Side-chain changes in a nanobody designed against a DUF3795 domain

Target, a DUF3795 domain-containing protein from a Candidatus Bathyarchaeota archaeon: MADMDHSLLAPCGILCTLCVAYQGYTMKGTQRKHKCTGCRDYNKNCAFLKRDCEKLKENLVDYCIECIDFPCENLMRIDKRYREKYETSLIENLCEIQKIGATQFIEKQLERYKCPNCRETICMHTVKCYNCGYQLQS

Starting nanobody: QVQLVETGGGLVQPGGSLKLSCAASGSVSSIIYMGWYRQAPGKQRELVATMSKRGNTYSEDSVKGRFTISRDNAKNTVYLQMNSLKPEDTAVYYCNALVNLGGADYYWGQGTQVTVSS

Predicted starting complex, target first:
């Protein structure tokens, strides 16, 4: 297996490089002064699970699927929102990470979100490429 | 593999109640959660309620306070108690399960019709 830094793969199963805040923008498309540095770096922008979960704050689990309470009520609520708004299931992602490992999961995610125009990463939240301006129809 | 069998649908008047059952068999220890979706004619299938293997639940706002999901662990069965039924609850109700057997996969029951009319 290639030795890859998995720090941008969040405990909830989201790859932070796909996130609007990590890419440096708001949901309205304005540029942020301070970019998110990833969920594991205790960044507030990814924190709605982490802020409410002591196990994640204390690094007691690396991924939510390792938790004895998996899937917890918070995770189930956010998973439903992501399935509806972003065609992504956090719970399915966590299962996939467990099955194929983080390295292969990250590679699959980057391929899924590759911009067809410039090959950089499309934002999962806005479906926009901030490198070239390409926009998927939502 | 997981099999899901639904029972309990039917015709009921507005304000009435029904209780749906979904029995799971097969690789039931690998179930992450079970739940209920519904699909009205011409509409997309929508989530109604889910329950994890640990008892954590989620319900849509439109059914909160009227529908209650529960489980009998000994029978690997989830139930949907539907009270104060309205005509807009008319749909085919599907049991589903998310199962982790070397990867996530969804399993669906055959569906059971619920019709709420006077």
């Amino acid at each position: 297996m290639a030795d890859m830094d998995h720090s941008l793969l969040a405990p909830c199963g989201i790859l932070c490089t796909l996130c609007v805040a990590y890419q440096g923008y708001t949901m309205k498309g304005t540029q942020r002064k301070h970019k998110c540095t990833g969920c594991r770096d205790y960044n507030k922008n990814c924190a709605f699970l982490k802020r409410d979960c002591e196990k994640l704050k204390e690094n007691l689990v690396d991924y939510c699927i390792e938790c004895i309470d998996f899937p917890c009520e918070n995770l189930m609520r956010i998973d439903k929102r992501y399935r509806e708004k972003y065609e992504t299931s956090l719970i399915e992602n966590l299962c996939e990470i467990q099955k194929i490992g983080a390295t292969q999961f990250i590679e699959k995610q980057l391929e899924r979100y590759k911009c067809p125009n410039c090959r950089e990463t499309i934002c999962m939240h806005t479906v926009k490429c901030y490198n070239c301006g390409y926009q998927l129809q939502s | 593999q997981v099999q899901l069998v639904e029972t309990g649908g039917g015709l009921v008047q507005p304000g009435g109640s029904l209780k749906l059952s979904c029995a799971a068999s097969g690789s039931v220890s690998s179930i992450i959660y079970m739940g209920w979706y519904r699909q009205a004619p011409g509409k997309q299938r929508e989530l109604v309620a889910t329950m994890s293997k640990r008892g954590n639940t989620y319900s849509e706002d439109s059914v909160k306070g009227r529908f209650t999901i529960s489980r009998d662990n000994a029978k690997n069965t989830v139930y949907l108690q539907m009270n104060s039924l309205k005509p807009e609850d008319t749909a085919v109700y599907y049991c589903n399960a998310l199962v982790n057997l070397g990867g996530a996969d969804y399993y669906w029951g055959q569906g059971t019709q619920v019709t709420v009319s006077s």

The site on the target comprised a loop from Ile68 to Cys72, a helical stretch from Glu73 to Glu84, and another from Ile91 to Lys99. The nanobody's CDR2 lay along the loop and first stretch, with framework residues beside the target's Lys80 and Arg83. CDR1 reached the target's Pro71 and Ile91, and CDR3 covered the second stretch. Both chains are numbered sequentially, without an antibody numbering scheme.

All structures and binding outcomes here were computed, and none was measured in an assay. Each step altered the running best, initially the starting nanobody.

Step 1. With G102Y in CDR3, predicted binding deteriorated relative to the running best. Tyrosine kept glycine's backbone hydrogen bond to target Lys99, and its ring added no contact. The contacts left the decline unexplained.

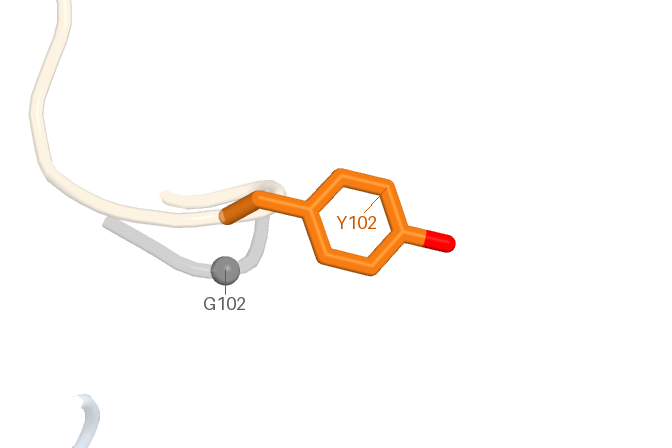
G102Y, with no target residue near enough to draw; close-ups show old side chains in gray, new ones in orange and target residues in blue. In every panel, a dashed line is a polar contact in that particular model; the description keeps to bonds found in a majority of the models.

Step 2. Predicted binding for the G103S variant seemed far weaker than for the running best. Gly103 in CDR3 had only grazed target Lys99, yet with serine the nanobody could not be placed reliably. The loop may have needed a backbone shape that glycine adopts most easily.

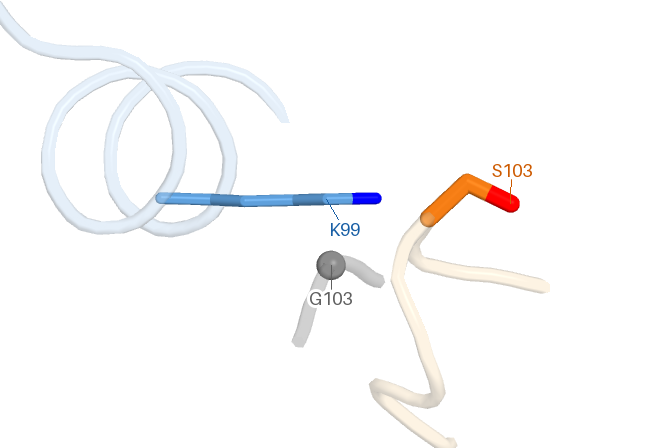
G103S beside target Lys99.

Step 3. For T57Y with Y106R, predicted affinity went up, and both changes were kept. In CDR2, Thr57 had scarcely reached target Glu73 and Met76, whereas Tyr57 hydrogen-bonded to Glu73 through its backbone. In CDR3, Arg106 replaced tyrosine's hydrogen bond and packing against target Glu92 with a salt bridge, but brought positive charge near target Arg83. This step alone could not apportion the credit.

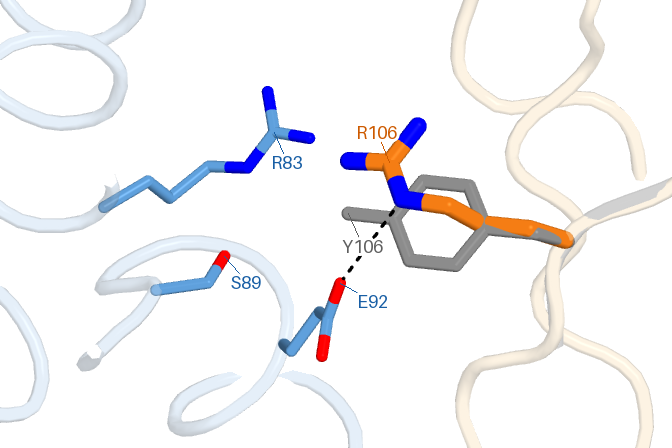
Y106R among target Arg83, Ser89 and Glu92.

Step 4. Y33E in CDR1 was predicted to be probably indistinguishable from the running best, and was not kept. Tyrosine had rested against target Met76 and Ile91, while glutamate retained only Met76, and neighbouring contacts shifted. The aromatic ring appeared dispensable.

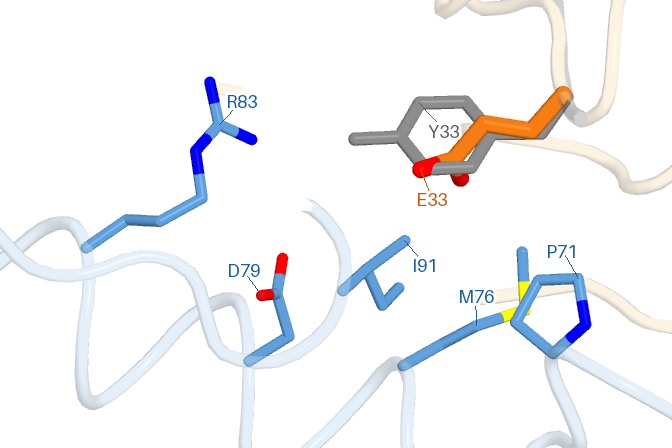
Y33E with target Pro71, Met76, Asp79, Arg83 and Ile91.

Step 5. With N100Y in CDR3, predicted binding deteriorated sharply. Asn100 had lain against target Cys95 and hydrogen-bonded to Gln98. The tyrosine variant had no dependable placement, suggesting that a ring fitted poorly where a compact amide had served.

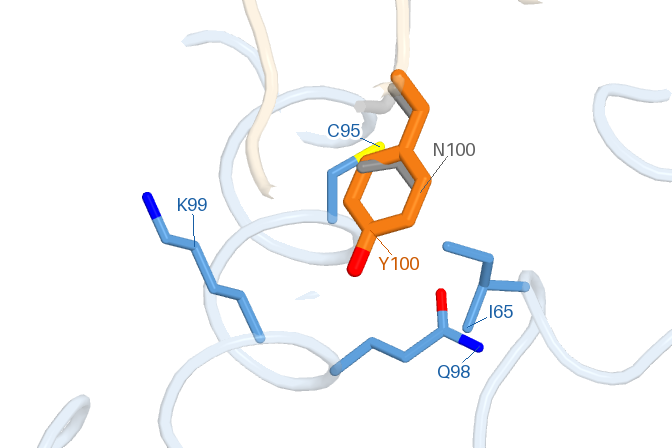
N100Y near target Cys95, Gln98 and Lys99.

Step 6. Modelled binding for the T50Q variant seemed stronger, making it the running best. Thr50 in CDR2 had hardly met target Met76; the longer glutamine packed against it, while binder Tyr33 lost that contact. The extra reach plausibly covered the hydrophobic methionine better.

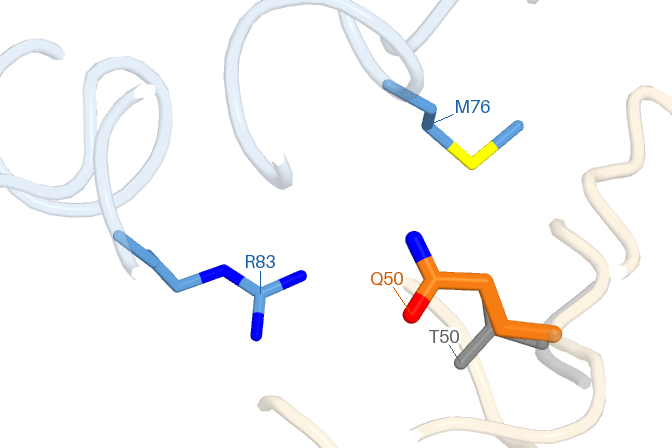
T50Q with target Met76 and Arg83.

Step 7. For N56M with Y58D, both in CDR2, predicted affinity fell steeply. Asn56 had hydrogen-bonded to the target backbone at Asp69 and Pro71 and packed against Cys72 and Glu73. Tyr58 had lain along target Arg77 and Lys80, hydrogen-bonding to the lysine. Without the amide and the ring, no reliable complex emerged; either loss could have been responsible.

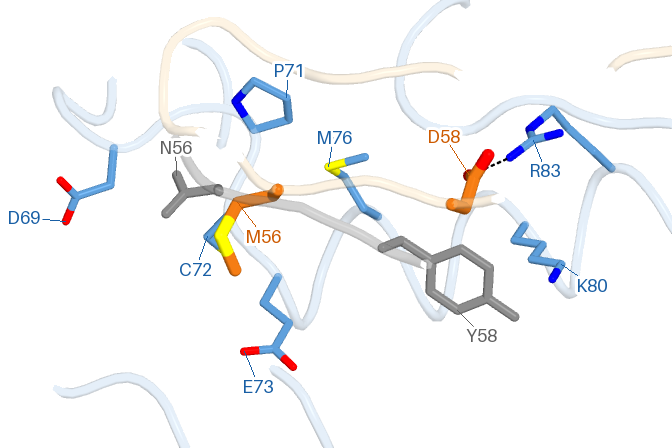
N56M and Y58D with target residues including Asp69, Pro71, Glu73 and Lys80.

Step 8. Y58H alone was predicted to be much looser than the running best. Histidine still packed against target Lys80, but lost the hydrogen bond to it and the contact with Arg77. Tyrosine's larger ring and hydroxyl apparently suited these long basic side chains better.

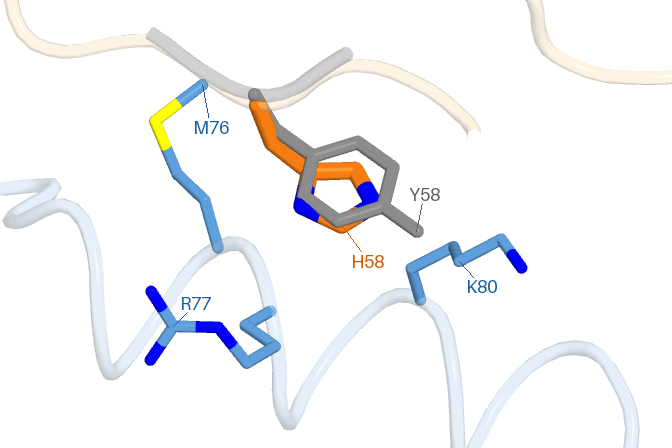
Y58H near target Met76, Arg77 and Lys80.

Step 9. With Q50T and A104L, predicted binding deteriorated greatly. Gln50 had contacted target Met76, and Ala104 in CDR3 had sat against target Glu92 and Cys95. The variant could not be placed with confidence. Since it differed from the step 3 design only by Leu104, crowding by leucine was the likely cause.

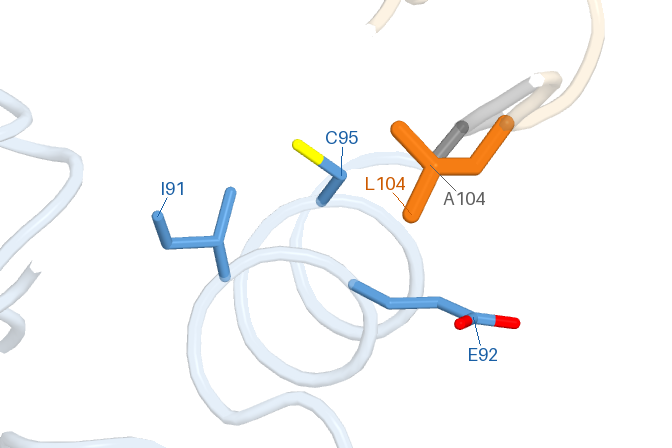
A104L with target Ile91, Glu92 and Cys95.

Step 10. Computed binding for the N56I and Y57H variant seemed far weaker than for the running best. Its placement was uncertain, so neither Asn56's bonds to the target loop nor Tyr57's bond to target Glu73 had a clear counterpart. Isoleucine's side chain cannot hydrogen-bond, but histidine may also have contributed.

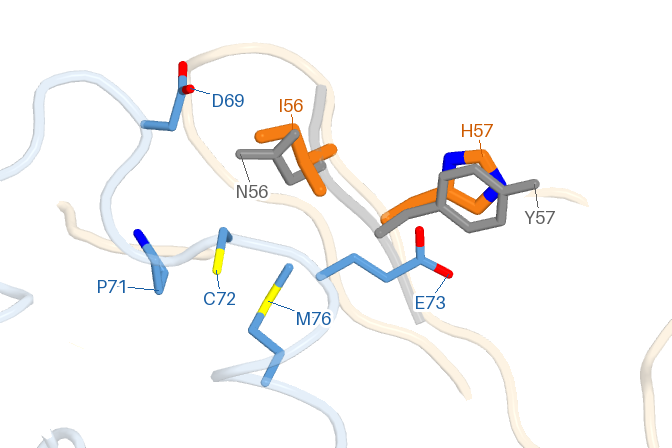
N56I and Y57H along target Asp69, Pro71, Cys72, Glu73 and Met76.

Step 11. For A104P, predicted affinity stayed flat, and alanine was retained. Proline made the same contacts with target Glu92 and Cys95. Its compact ring seemed to fit where leucine had not.

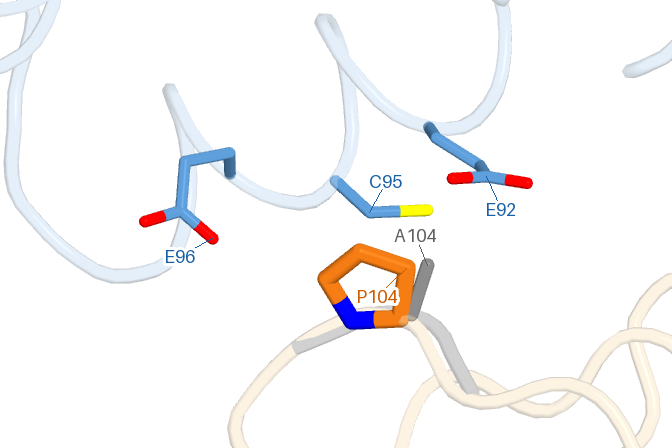
A104P beside target Glu92, Cys95 and Glu96.

Step 12. N100W with G103E was predicted to be far looser than the running best. Trp100 touched target Cys95 and Glu96 but lost asparagine's hydrogen bond to Gln98. Glu103 found no stable partner where glycine had brushed target Lys99, and binder Leu98 and Ala104 each lost a contact. Both positions had already proved sensitive, so neither could be singled out.

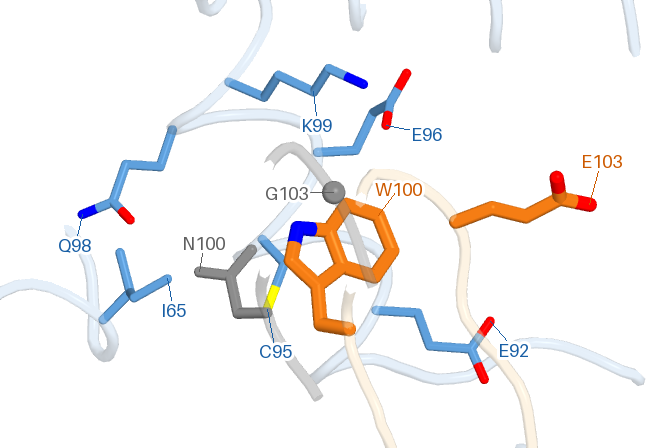
N100W and G103E with target residues including Cys95, Glu96, Gln98 and Lys99.

Step 13. With S52T in CDR2, predicted binding remained essentially unchanged, and the running best stood. Threonine kept serine's contact with target Pro71 and, with its extra methyl group, also reached Met76. Binder Asn56 lost its contact with target Cys72, perhaps offsetting that gain.

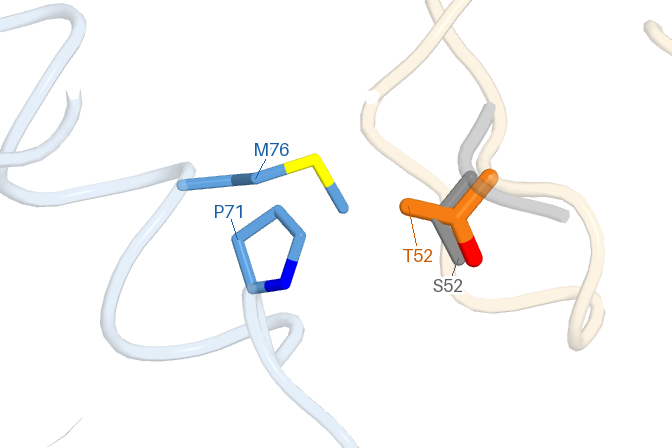
S52T with target Pro71 and Met76.

Step 14. Modelled binding for the R54M variant seemed much weaker than for the running best. Arg54 in CDR2 had packed against target Ile68, hydrogen-bonded to its backbone and formed a salt bridge with Asp69. Methionine merely skimmed Ile68, suggesting that a long chain without arginine's charged, hydrogen-bonding tip was insufficient.

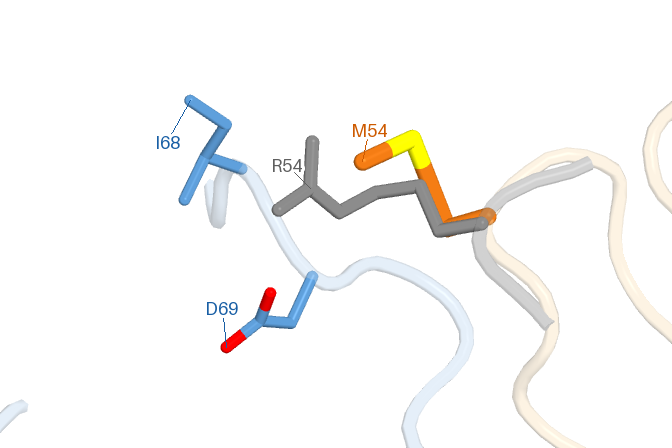
R54M beside target Ile68 and Asp69.

Step 15. For S52T with R106Y, predicted affinity rose, and both changes were carried forward. Thr52 again added target Met76 to serine's Pro71 contact, although binder Gln50 lost its hold on Met76. Tyr106 exchanged the salt bridge with target Glu92 for a hydrogen bond and packing, removing the like charge near Arg83. Because S52T alone had been neutral, restoring tyrosine appeared decisive, at least alongside Thr52. By inference, step 3 had probably benefited from Tyr57.

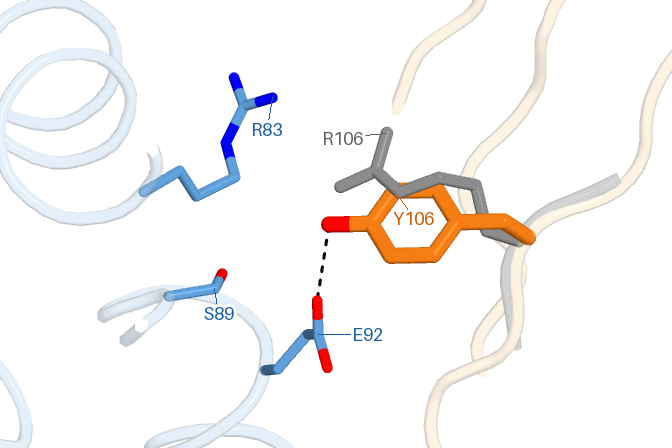
R106Y among target Arg83, Ser89 and Glu92.

Step 16. N56W with A104V was predicted to be much looser than the running best. Trp56 lay against target Glu73, Met76 and Arg77, giving up all of asparagine's hydrogen bonds to the loop. Val104 kept alanine's contact with target Glu92 but lost Cys95, and binder Tyr37 and Tyr57 lost hydrogen bonds too. Either larger side chain might have shifted the interface.

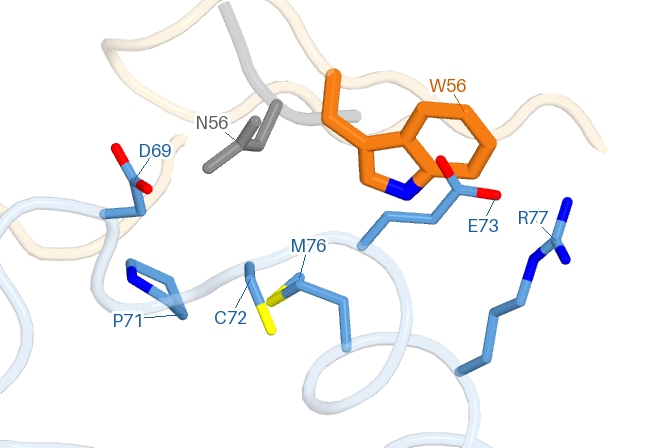
N56W with target residues including Asp69, Pro71, Glu73, Met76 and Arg77.

Step 17. With R54W, predicted binding deteriorated markedly. Tryptophan left arginine's partner, target Ile68, to pack against Asp69 and hydrogen-bond to the backbone of Asp69 and Phe70. Meanwhile binder Asn56 lost its bonds to Asp69, and Tyr37 its bond to target Arg83. The new contacts apparently came at the expense of better ones.

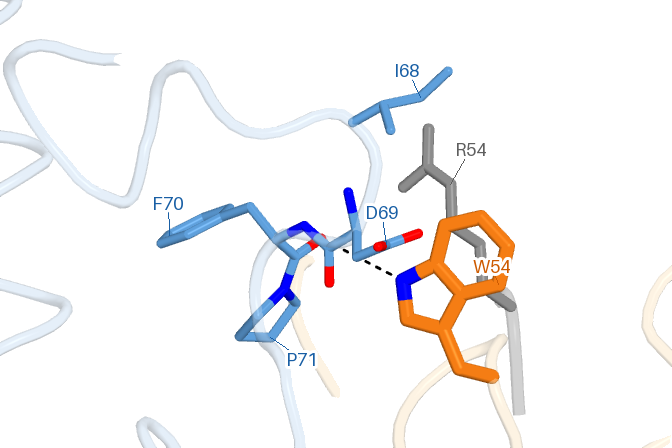
R54W along target Ile68, Asp69, Phe70 and Pro71.

The best design overall came from step 15 and differed from the start by T50Q, S52T and T57Y. Its interface was modelled with confidence, and it was predicted to bind far better than the starting nanobody.

Final nanobody: QVQLVETGGGLVQPGGSLKLSCAASGSVSSIIYMGWYRQAPGKQRELVAQMTKRGNYYSEDSVKGRFTISRDNAKNTVYLQMNSLKPEDTAVYYCNALVNLGGADYYWGQGTQVTVSS

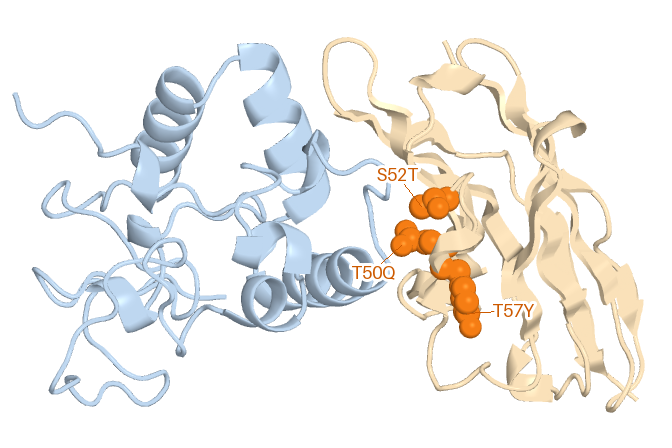
The final complex, with the target pale blue, the binder pale orange and side chains that differ from the start as orange spheres.

The predictions favored hydrogen-bonding side chains in CDR2: Arg54 and Asn56 against the target's Ile68–Cys72 loop, and Tyr58 against its Lys80. Asn56 was only ever replaced alongside another change, so its case was less direct. Gln50, Thr52 and Tyr57 together suited the region around target Pro71, Glu73 and Met76. The binder's Ile32, Tyr37, Leu47, Glu60 and Leu98 also made contacts but went untested.

In CDR3, the predictions favored compact residues against the target helix bearing Cys95: asparagine at 100, glycine at 102 and 103, and alanine or proline at 104. At 106, neutral tyrosine was preferred to arginine between target Glu92 and Arg83. They argued against aromatic rings at 100 and 102, leucine or possibly valine at 104, smaller replacements for Tyr58, and hydrophobic substitutes at 54 or 56.